A phenylalanine on a short helix stood out at this site on the target, a MoaD/ThiS family protein from a Candidatus Bathyarchaeota archaeon. The starting design, a 92-residue minibinder, gathered its first two helices around that ring. Every structure and outcome described here was predicted by a model, and none was tested experimentally.

Target sequence: MPLVHAKYTVFTLVMTGKYDETIQTEEKTIGGLLDELNKKYPGFKEVFIPPEYKIMNLRTMITVKRVGMPPFGVVDPNTEIKDGDVILFW

Starting binder: SSPKEEKAYIERVKVPAEVALKYLLRKPVRDNIEIFADILASALKEYPGLLDYLVELGEKYRGSKGAEKIAEVLKESPNPGLQIFGEALKNN

The predicted pose of the binder on its target:
């Protein structure tokens, strides 16, 4: 069961009221994690995947820090998450 | 900042700012509203053109449930832009 470390900044800080959160999750992808967080913080997913946009052609607002890799931005909700990931939400 | 940088900033924050406001309208918790106000005050200092968008946003959600509480907290700010935003949001 992956353990991930969310970090909340700017408008996600407004929604969560927290700078960071340790999340134990069975979700395998960023999209799944966003769905889980959206249940806890209604509207959270819309920050990153707005339902009314025709195009998702934007700057990644999600960065993953994974052991053994340079930090990377997420643009595909099917991007895999792994145990120990630090995930920055902007 | 340059007009190009300001435009890029405003485009980047439009969606997150509206989503955050909608969240606060449902849950107008003072502490979270104050976080919102602090972020916007700092942004307005750097990017004054953001105020036009905030007024549009306030008018869009004017009189919504929770809007009076949010407007109250915004109007407590010494930042004139936040006071104007709060007025746009308040139902008369």
């Amino acid at each position: 069961m992956p353990l991930v470390h969310a970090k909340y900044t700017v408008f996600t800080l407004v929604m969560t009221g927290k700078y960071d959160e340790t999340i134990q999750t069975e979700e395998k992808t960023i999209g799944g994690l966003l769905d889980e967080l959206n249940k806890k913080y209604p509207g959270f997913k819309e920050v990153f995947i707005p339902p009314e946009y025709k195009i998702m052609n934007l700057r990644t607002m999600i960065t993953v820090k994974r052991v053994g890799m340079p930090p990377f931005g997420v643009v595909d909700p099917n991007t895999e998450i792994k145990d120990g990931d630090v995930i920055l939400f902007w | 900042s340059s007009p190009k940088e300001e435009k890029a900033y405003i485009e980047r924050v439009k969606v997150p700012a509206e989503v955050a406001l909608k969240y606060l309208l449902r849950k107008p918790v003072r502490d979270n509203i104050e976080i919102f106000a602090d972020i916007l005050a700092s942004a307005l200092k750097e990017y004054p053109g953001l105020l036009d968008y905030l007024v549009e946003l306030g008018e869009k959600y004017r009189g919504s449930k929770g809007a009076e509480k949010i407007a109250e907290v915004l109007k407590e700010s010494p930042n004139p832009g936040l006071q104007i935003f709060g007025e746009a949001l308040k139902n008369n």

The ring belonged to target Phe11, whose helix also held Leu13, Val14 and Met15. The binder's first helix also reached target Tyr41, Pro42, Glu46 and Val47. All mutations were in the binder, and each mutant was made from and compared with the parent, the best design up to that point.

## Position 24

The first mutant had glutamine in place of Leu24, a first-helix residue that packed against target Val14. Predicted affinity was far lower, and no reliable bound arrangement emerged. A valine side chain offers an amide no hydrogen-bond partner, so this spot probably needed a nonpolar residue.

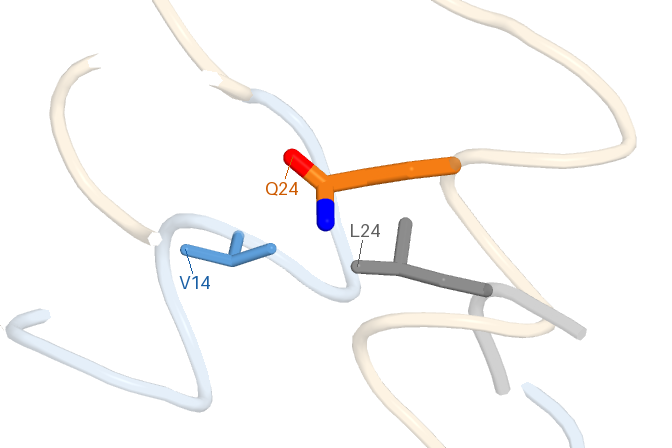
Glutamine in place of Leu24 beside target Val14, with the old side chain gray, the new one orange and the target blue. The close-ups each come from a single predicted structure, whose polar contacts are dashed; only those that persist from model to model count as bonds in the text.

## Positions 12, 23 and 40

Glutamate went in place of Arg12, leucine in place of Tyr23 and glutamate in place of Leu40. Arg12 had rested on target Arg59, and Leu40 on target Phe11. Tyr23 had packed against target Met15, Tyr41 and Pro42 while hydrogen bonding to the Met15 backbone.

This mutant was expected to be a much weaker binder, and the model could not place it with confidence. Losing the tyrosine hydroxyl or bringing a charge against Phe11 could each have been costly.

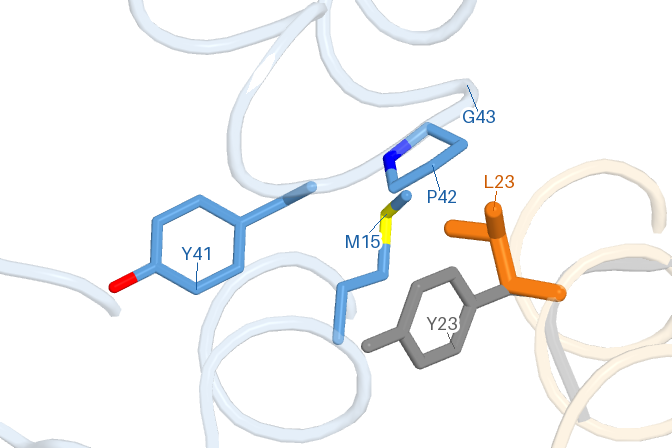
Leucine in place of Tyr23, laid onto the parent's pose near target Met15, Tyr41 and Pro42.

## Position 32

On the second helix, glutamine was put in place of Asn32, which hydrogen bonded to the backbone of target Val14. The mutation was expected to help, and the mutant became the parent.

Gln32 bonded to the backbones of both target Val14 and Met15 and packed on Gly17, although binder Arg26 lost its hydrogen bond to the backbone of target Pro42. Carbonyls at the end of a helix often lack partners, and the extra methylene probably let the amide reach them better.

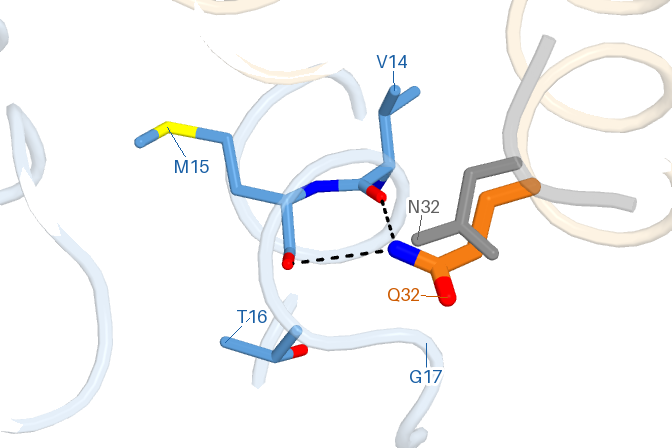
Glutamine in place of Asn32, with target Val14, Met15, Thr16 and Gly17.

## Positions 16, 32 and 36

This mutant carried arginine in place of Pro16, arginine in place of Gln32 and leucine in place of Phe36. Pro16 had touched target Phe11 and Val47, Gln32 had bonded to the end of the target helix, and Phe36 had covered target Phe11 and Val14. Predicted affinity fell sharply.

Arg16 added contact with target Met61 and a hydrogen bond to the Trp90 backbone, Arg32 bonded to the target's Met15 and Thr16 backbones, and binder Lys22 gained a salt bridge to target Glu46. However, Leu36 missed Val14, and binder Val13, Ala17 and Ala20 all lost Phe11. The new polar contacts apparently could not compensate for looser packing around the ring.

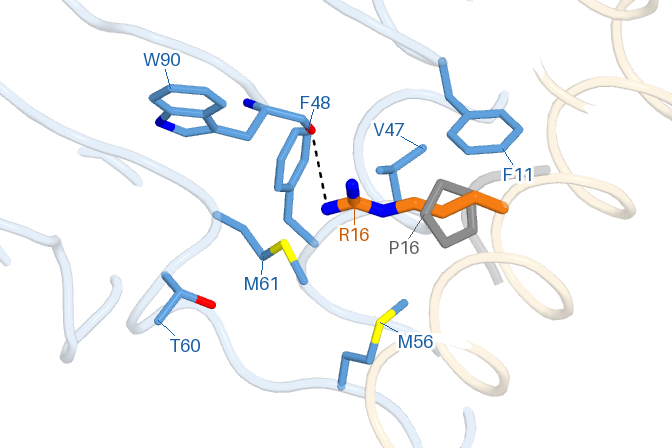
Arginine in place of Pro16, among target residues including Phe11, Val47, Met61 and Trp90.

## Position 78

Lysine was tried in place of Pro78, a loop residue with no lasting target contact. Predicted affinity was essentially unchanged, and the parent was kept. The lysine also stayed clear of the target, which probably explained the indifference.

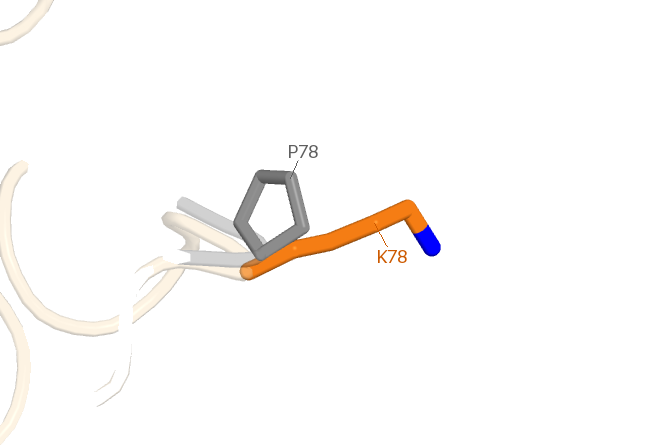
Lysine in place of Pro78, with no target residue close enough to draw.

## Positions 31, 34 and 78

Lysine in place of Pro78 returned, joined on the second helix by glycine in place of Asp31 and lysine in place of Glu34. None of the old residues held the target steadily. The set was expected to make little difference and was not kept. The new residues made no stable contacts either, suggesting that charge mattered little here.

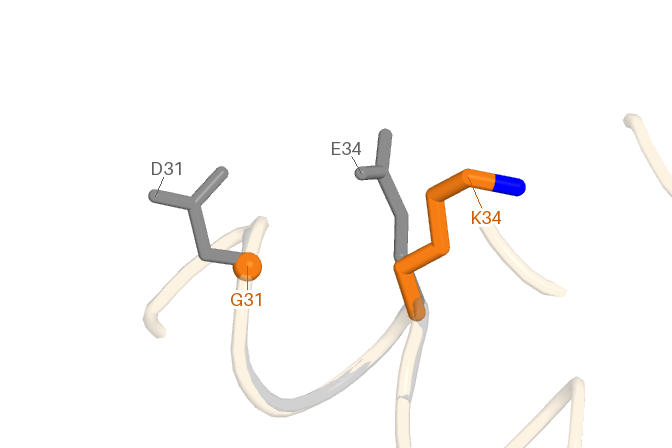
Glycine in place of Asp31 and lysine in place of Glu34, with no target residue in range.

## Positions 20, 32 and 36

The mutations were isoleucine in place of Ala20, serine in place of Gln32 and isoleucine in place of Phe36. Ala20 and Phe36 had both packed on target Phe11 and Val14, while Gln32 had bonded to the target backbone.

Together they were expected to hurt badly, and no dependable complex was predicted. Isoleucine may have crowded the alanine's space or fitted the phenylalanine's poorly, and serine was probably too short for the glutamine's bonds.

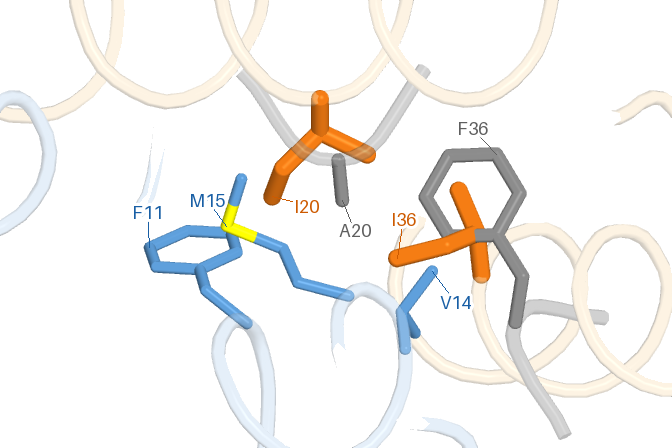
Isoleucine in place of both Ala20 and Phe36, near target Phe11, Val14 and Met15.

## Positions 15, 16 and 23

The first helix received threonine in place of Val15, methionine in place of Pro16 and isoleucine in place of Tyr23. Val15 had grazed target Glu46, Pro16 had packed on target Phe11 and Val47, and Tyr23 had linked target Met15, Tyr41 and Pro42.

Much weaker binding was predicted, with no trustworthy pose. Isoleucine could supply neither the tyrosine's flat ring nor its hydrogen bond, though the other mutations may have shared the blame.

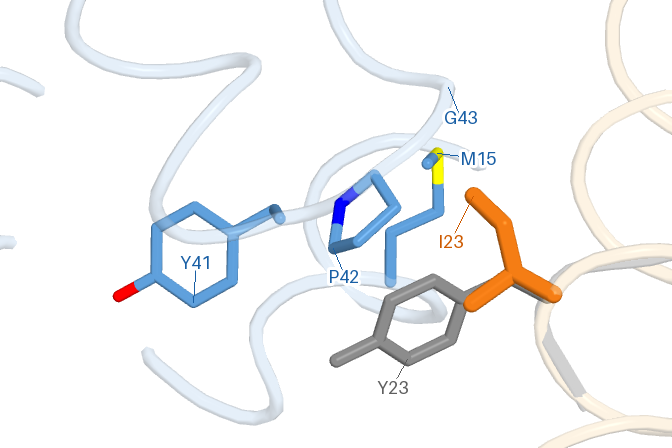
Isoleucine in place of Tyr23, overlaid on the parent's pose beside target Met15, Tyr41 and Pro42.

## Positions 29, 71 and 80

Aspartate went in place of Val29 in a loop, valine in place of Ala71 on the fourth helix, and lysine in place of Pro80 on the fifth. None of the originals had steady contact with the target. Predicted affinity was higher, and this mutant became the parent, with Gln32 retained.

The replacements also lay off the interface, so contacts did not explain the gain. An effect on the binder's own fold was possible, but no single mutation could be credited.

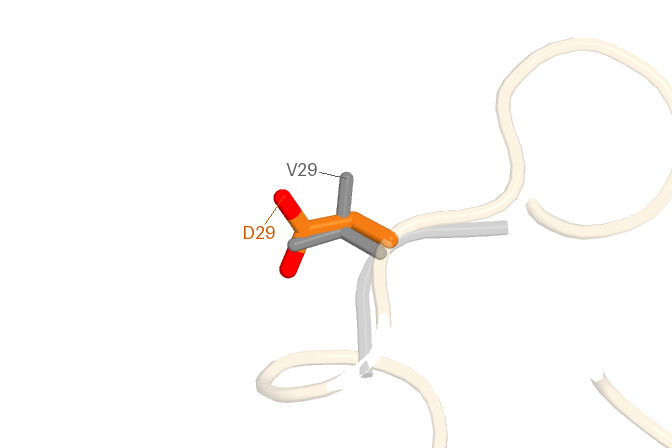
Aspartate in place of Val29, with no target residue near enough to show.

## Position 15, threonine

Threonine in place of Val15 was next tested alone. In this parent, the valine brushed target Glu46, Val47, Pro50 and Asn57. The mutant was expected to be a weaker binder. Thr15 kept only a faint touch on Glu46. Since threonine is close to valine in shape, the nonpolar surface at this edge may have mattered.

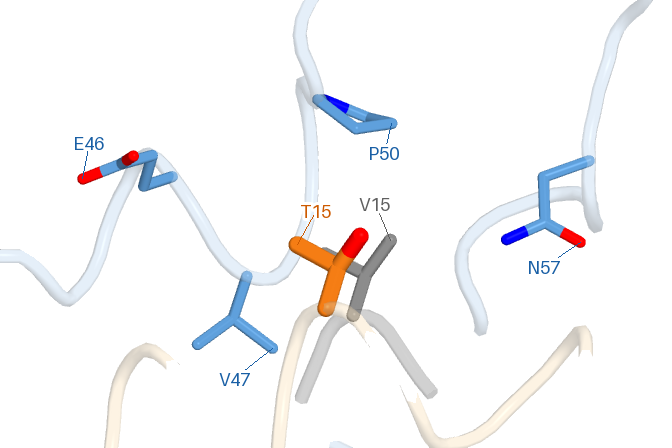
Threonine in place of Val15, with target Glu46, Val47, Pro50 and Asn57.

## Position 15, serine

Serine in place of Val15 put a smaller residue at the same lightly touching edge. This mutation was expected to hurt. Ser15 made no steady target contact, and binder Ala20 lost target Val14. Both hydroxyl-bearing replacements thus pointed to a preference for valine's hydrophobic bulk, or perhaps its support of the helix's position.

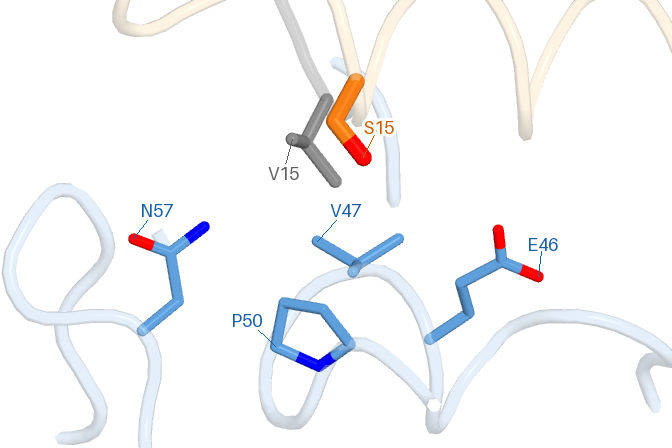
Serine in place of Val15, with target Glu46, Val47, Pro50 and Asn57.

## Position 34

Lysine in place of Glu34, which had no persistent target contact, was now made by itself. Predicted affinity stayed about level, so the parent stood. Lys34 likewise found no partner on the target, and either charge seemed acceptable.

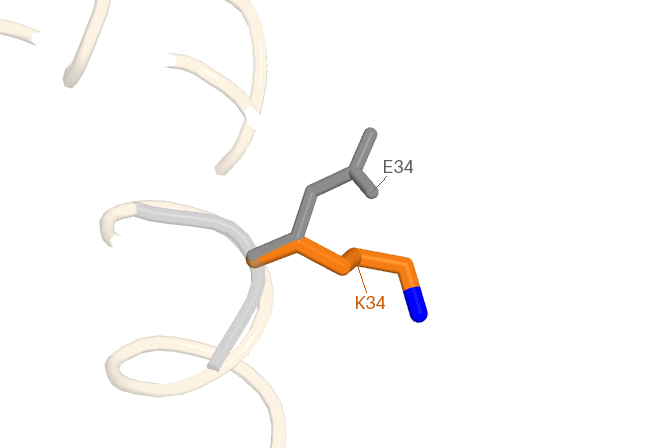
Lysine in place of Glu34, with no target residue in range.

## Positions 20, 24 and 35

This mutant combined leucine in place of Ala20, phenylalanine in place of Leu24 and lysine in place of Ile35. All the old residues had packed on target Val14, with Ala20 also touching target Phe11 and Ile35 target Leu13.

It was expected to bind far more weakly, and its position on the target was uncertain. Extra bulk and a new charge around one small hydrophobic side chain were plausible causes.

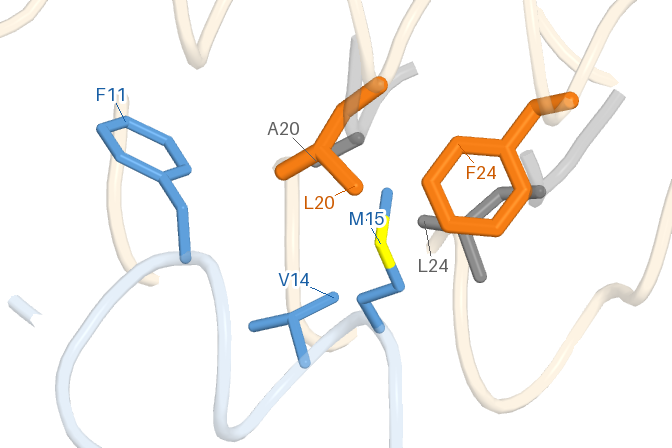
Leucine in place of Ala20 and phenylalanine in place of Leu24, near target Phe11, Val14 and Met15.

## Position 35

Leucine was put in place of Ile35, which lay against target Leu13 and Val14. Predicted affinity was lower. Leu35 kept those contacts, but binder Ala20 no longer packed on Val14. Moving the side chain's branch point may have subtly altered how the two helices enclosed that valine.

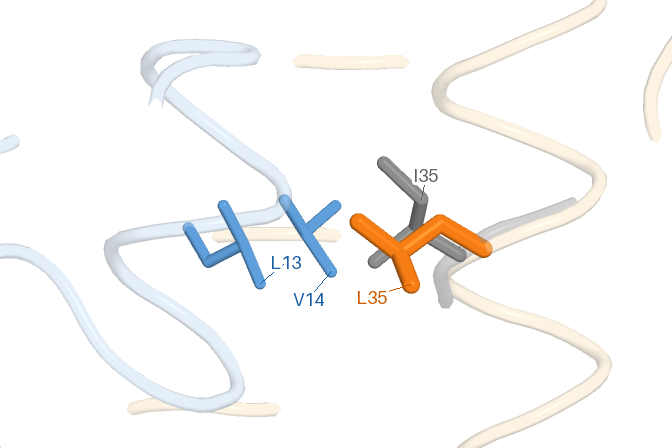
Leucine in place of Ile35, against target Leu13 and Val14.

## Positions 34, 37 and 52

Lysine in place of Glu34 was combined with valine in place of Ala37, also on the second helix, and asparagine in place of Asp52 on the third. None had been in regular contact with the target. The combination was expected neither to help nor to hurt appreciably, and was not carried forward. The new side chains also stayed off the interface, the likely reason they were tolerated.

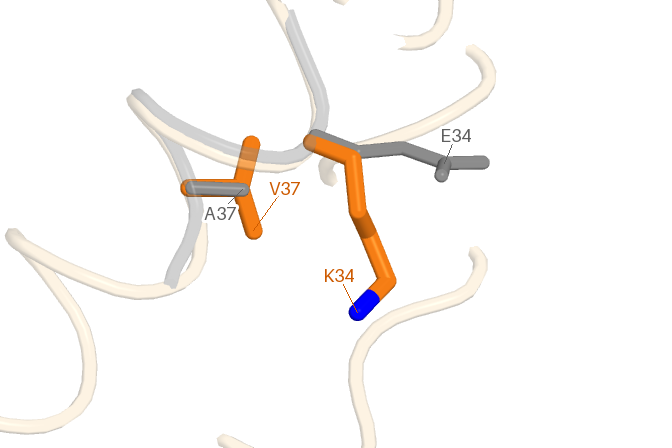
Lysine in place of Glu34 and valine in place of Ala37, with no target residue close enough to draw.

## Positions 23, 36 and 40

Here isoleucine stood in place of Tyr23, asparagine in place of Phe36 and proline in place of Leu40. Tyr23 had held target Met15, Tyr41 and Pro42, while Phe36 and Leu40 had packed on target Phe11, the former also on Val14.

Predicted affinity dropped steeply, and the model settled on no convincing complex. The mutations stripped hydrophobic cover from the site, and proline may also have distorted the second helix.

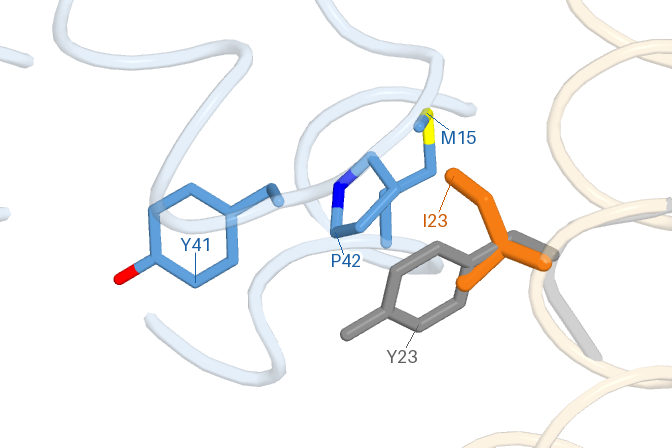
Isoleucine in place of Tyr23, superposed on the parent's pose by target Met15, Tyr41 and Pro42.

## Positions 12, 24 and 26

The first helix took tyrosine in place of Arg12, histidine in place of Leu24 and lysine in place of Arg26. The old residues had packed, respectively, on target Arg59 and Trp90, on Val14, and on Pro42.

The mutant was expected to be a far weaker binder and could not be placed reliably. A polar histidine against Val14 echoed the earlier glutamine there, although the loss of either arginine could have contributed.

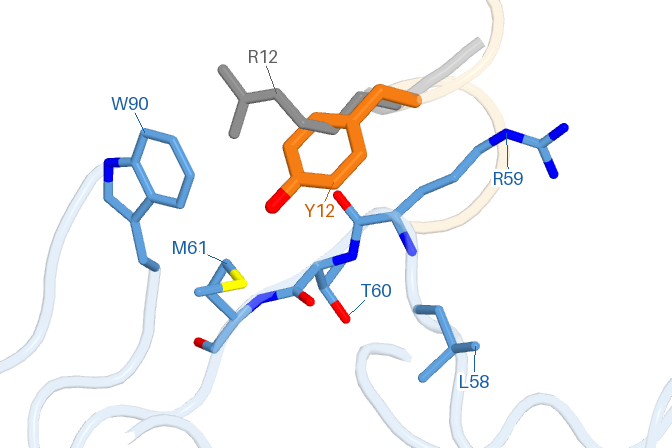
Tyrosine in place of Arg12, laid onto the parent's pose near target Arg59, Thr60 and Trp90.

## Positions 19, 26 and 39

Methionine went in place of Val19, lysine in place of Arg26 and serine in place of Ile39. Val19 had nestled among target Met15, Gly43, Glu46 and Val47, Arg26 had touched target Pro42, and Ile39 had covered target Val10 and Phe11. These mutations were expected to hurt greatly.

The binder shifted on the target. Met19 packed on Phe11 and Val47, Lys26 lost steady contact, and Ser39 only skimmed Val10 and Leu13. Binder Tyr23 gained Phe11, but binder Val13 lost it, and binder Pro16 traded Phe11 and Val47 for target Val10 and Trp90. Lengthening one hydrophobic side chain while removing another probably upset the fit around the ring.

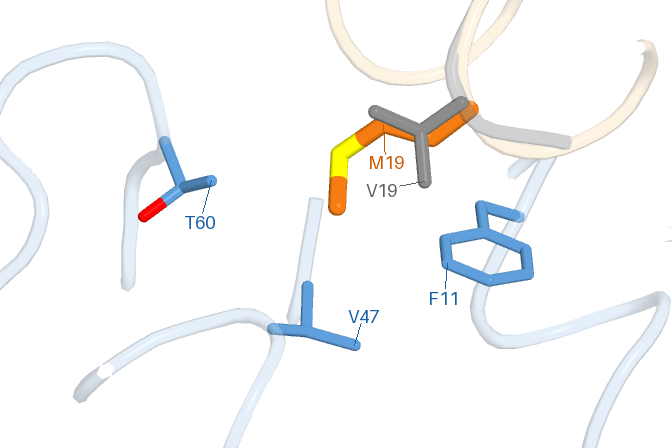
Methionine in place of Val19, with target Phe11, Val47 and Thr60 and the parent laid onto the mutant's pose.

## The design and the site

The best design carried glutamine in place of Asn32, aspartate in place of Val29, valine in place of Ala71 and lysine in place of Pro80. Its predicted affinity was far higher than that of the starting design, and its interface was modelled with confidence.

Final binder: SSPKEEKAYIERVKVPAEVALKYLLRKPDRDQIEIFADILASALKEYPGLLDYLVELGEKYRGSKGAEKIVEVLKESPNKGLQIFGEALKNN

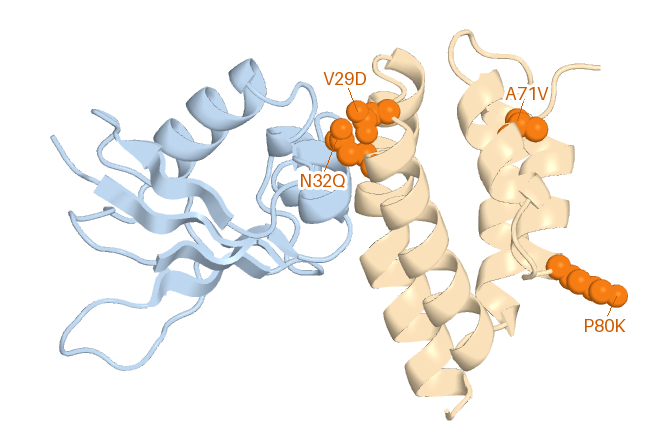
The whole final complex, with the target pale blue, the binder pale orange and side chains that differ from the start as orange spheres.

The predictions favored a close-fitting nonpolar enclosure for target Phe11 and Val14. The binder built it from compact Val13, Pro16, Ala17 and Ala20 and larger Leu24, Ile35, Phe36, Ile39 and Leu40, with Val19 against target Met15 and Val47. Single mutations supported leucine over glutamine at 24, isoleucine over leucine at 35, and valine over threonine or serine at 15. Evidence for the other packing positions came from contacts and combined mutations.

Around that core, the predictions favored glutamine at 32, long enough to reach the target's Val14 and Met15 backbones. Binder Tyr23 supplied a ring and a backbone hydrogen bond, and every mutant lacking it fared much worse, though always alongside other mutations. At the rim, binder Lys22 paired with target Glu46, and binder Arg12 and Arg26 added packing.

Binder positions 34 and 78 tolerated lysine, while the set at 29, 71 and 80 improved the prediction without steady target contact. The changes to avoid, on these predictions, were polar or charged residues against target Phe11 and Val14, added bulk at binder positions 16, 19 and 20, and new hydrogen bonds gained at the cost of packing on the ring.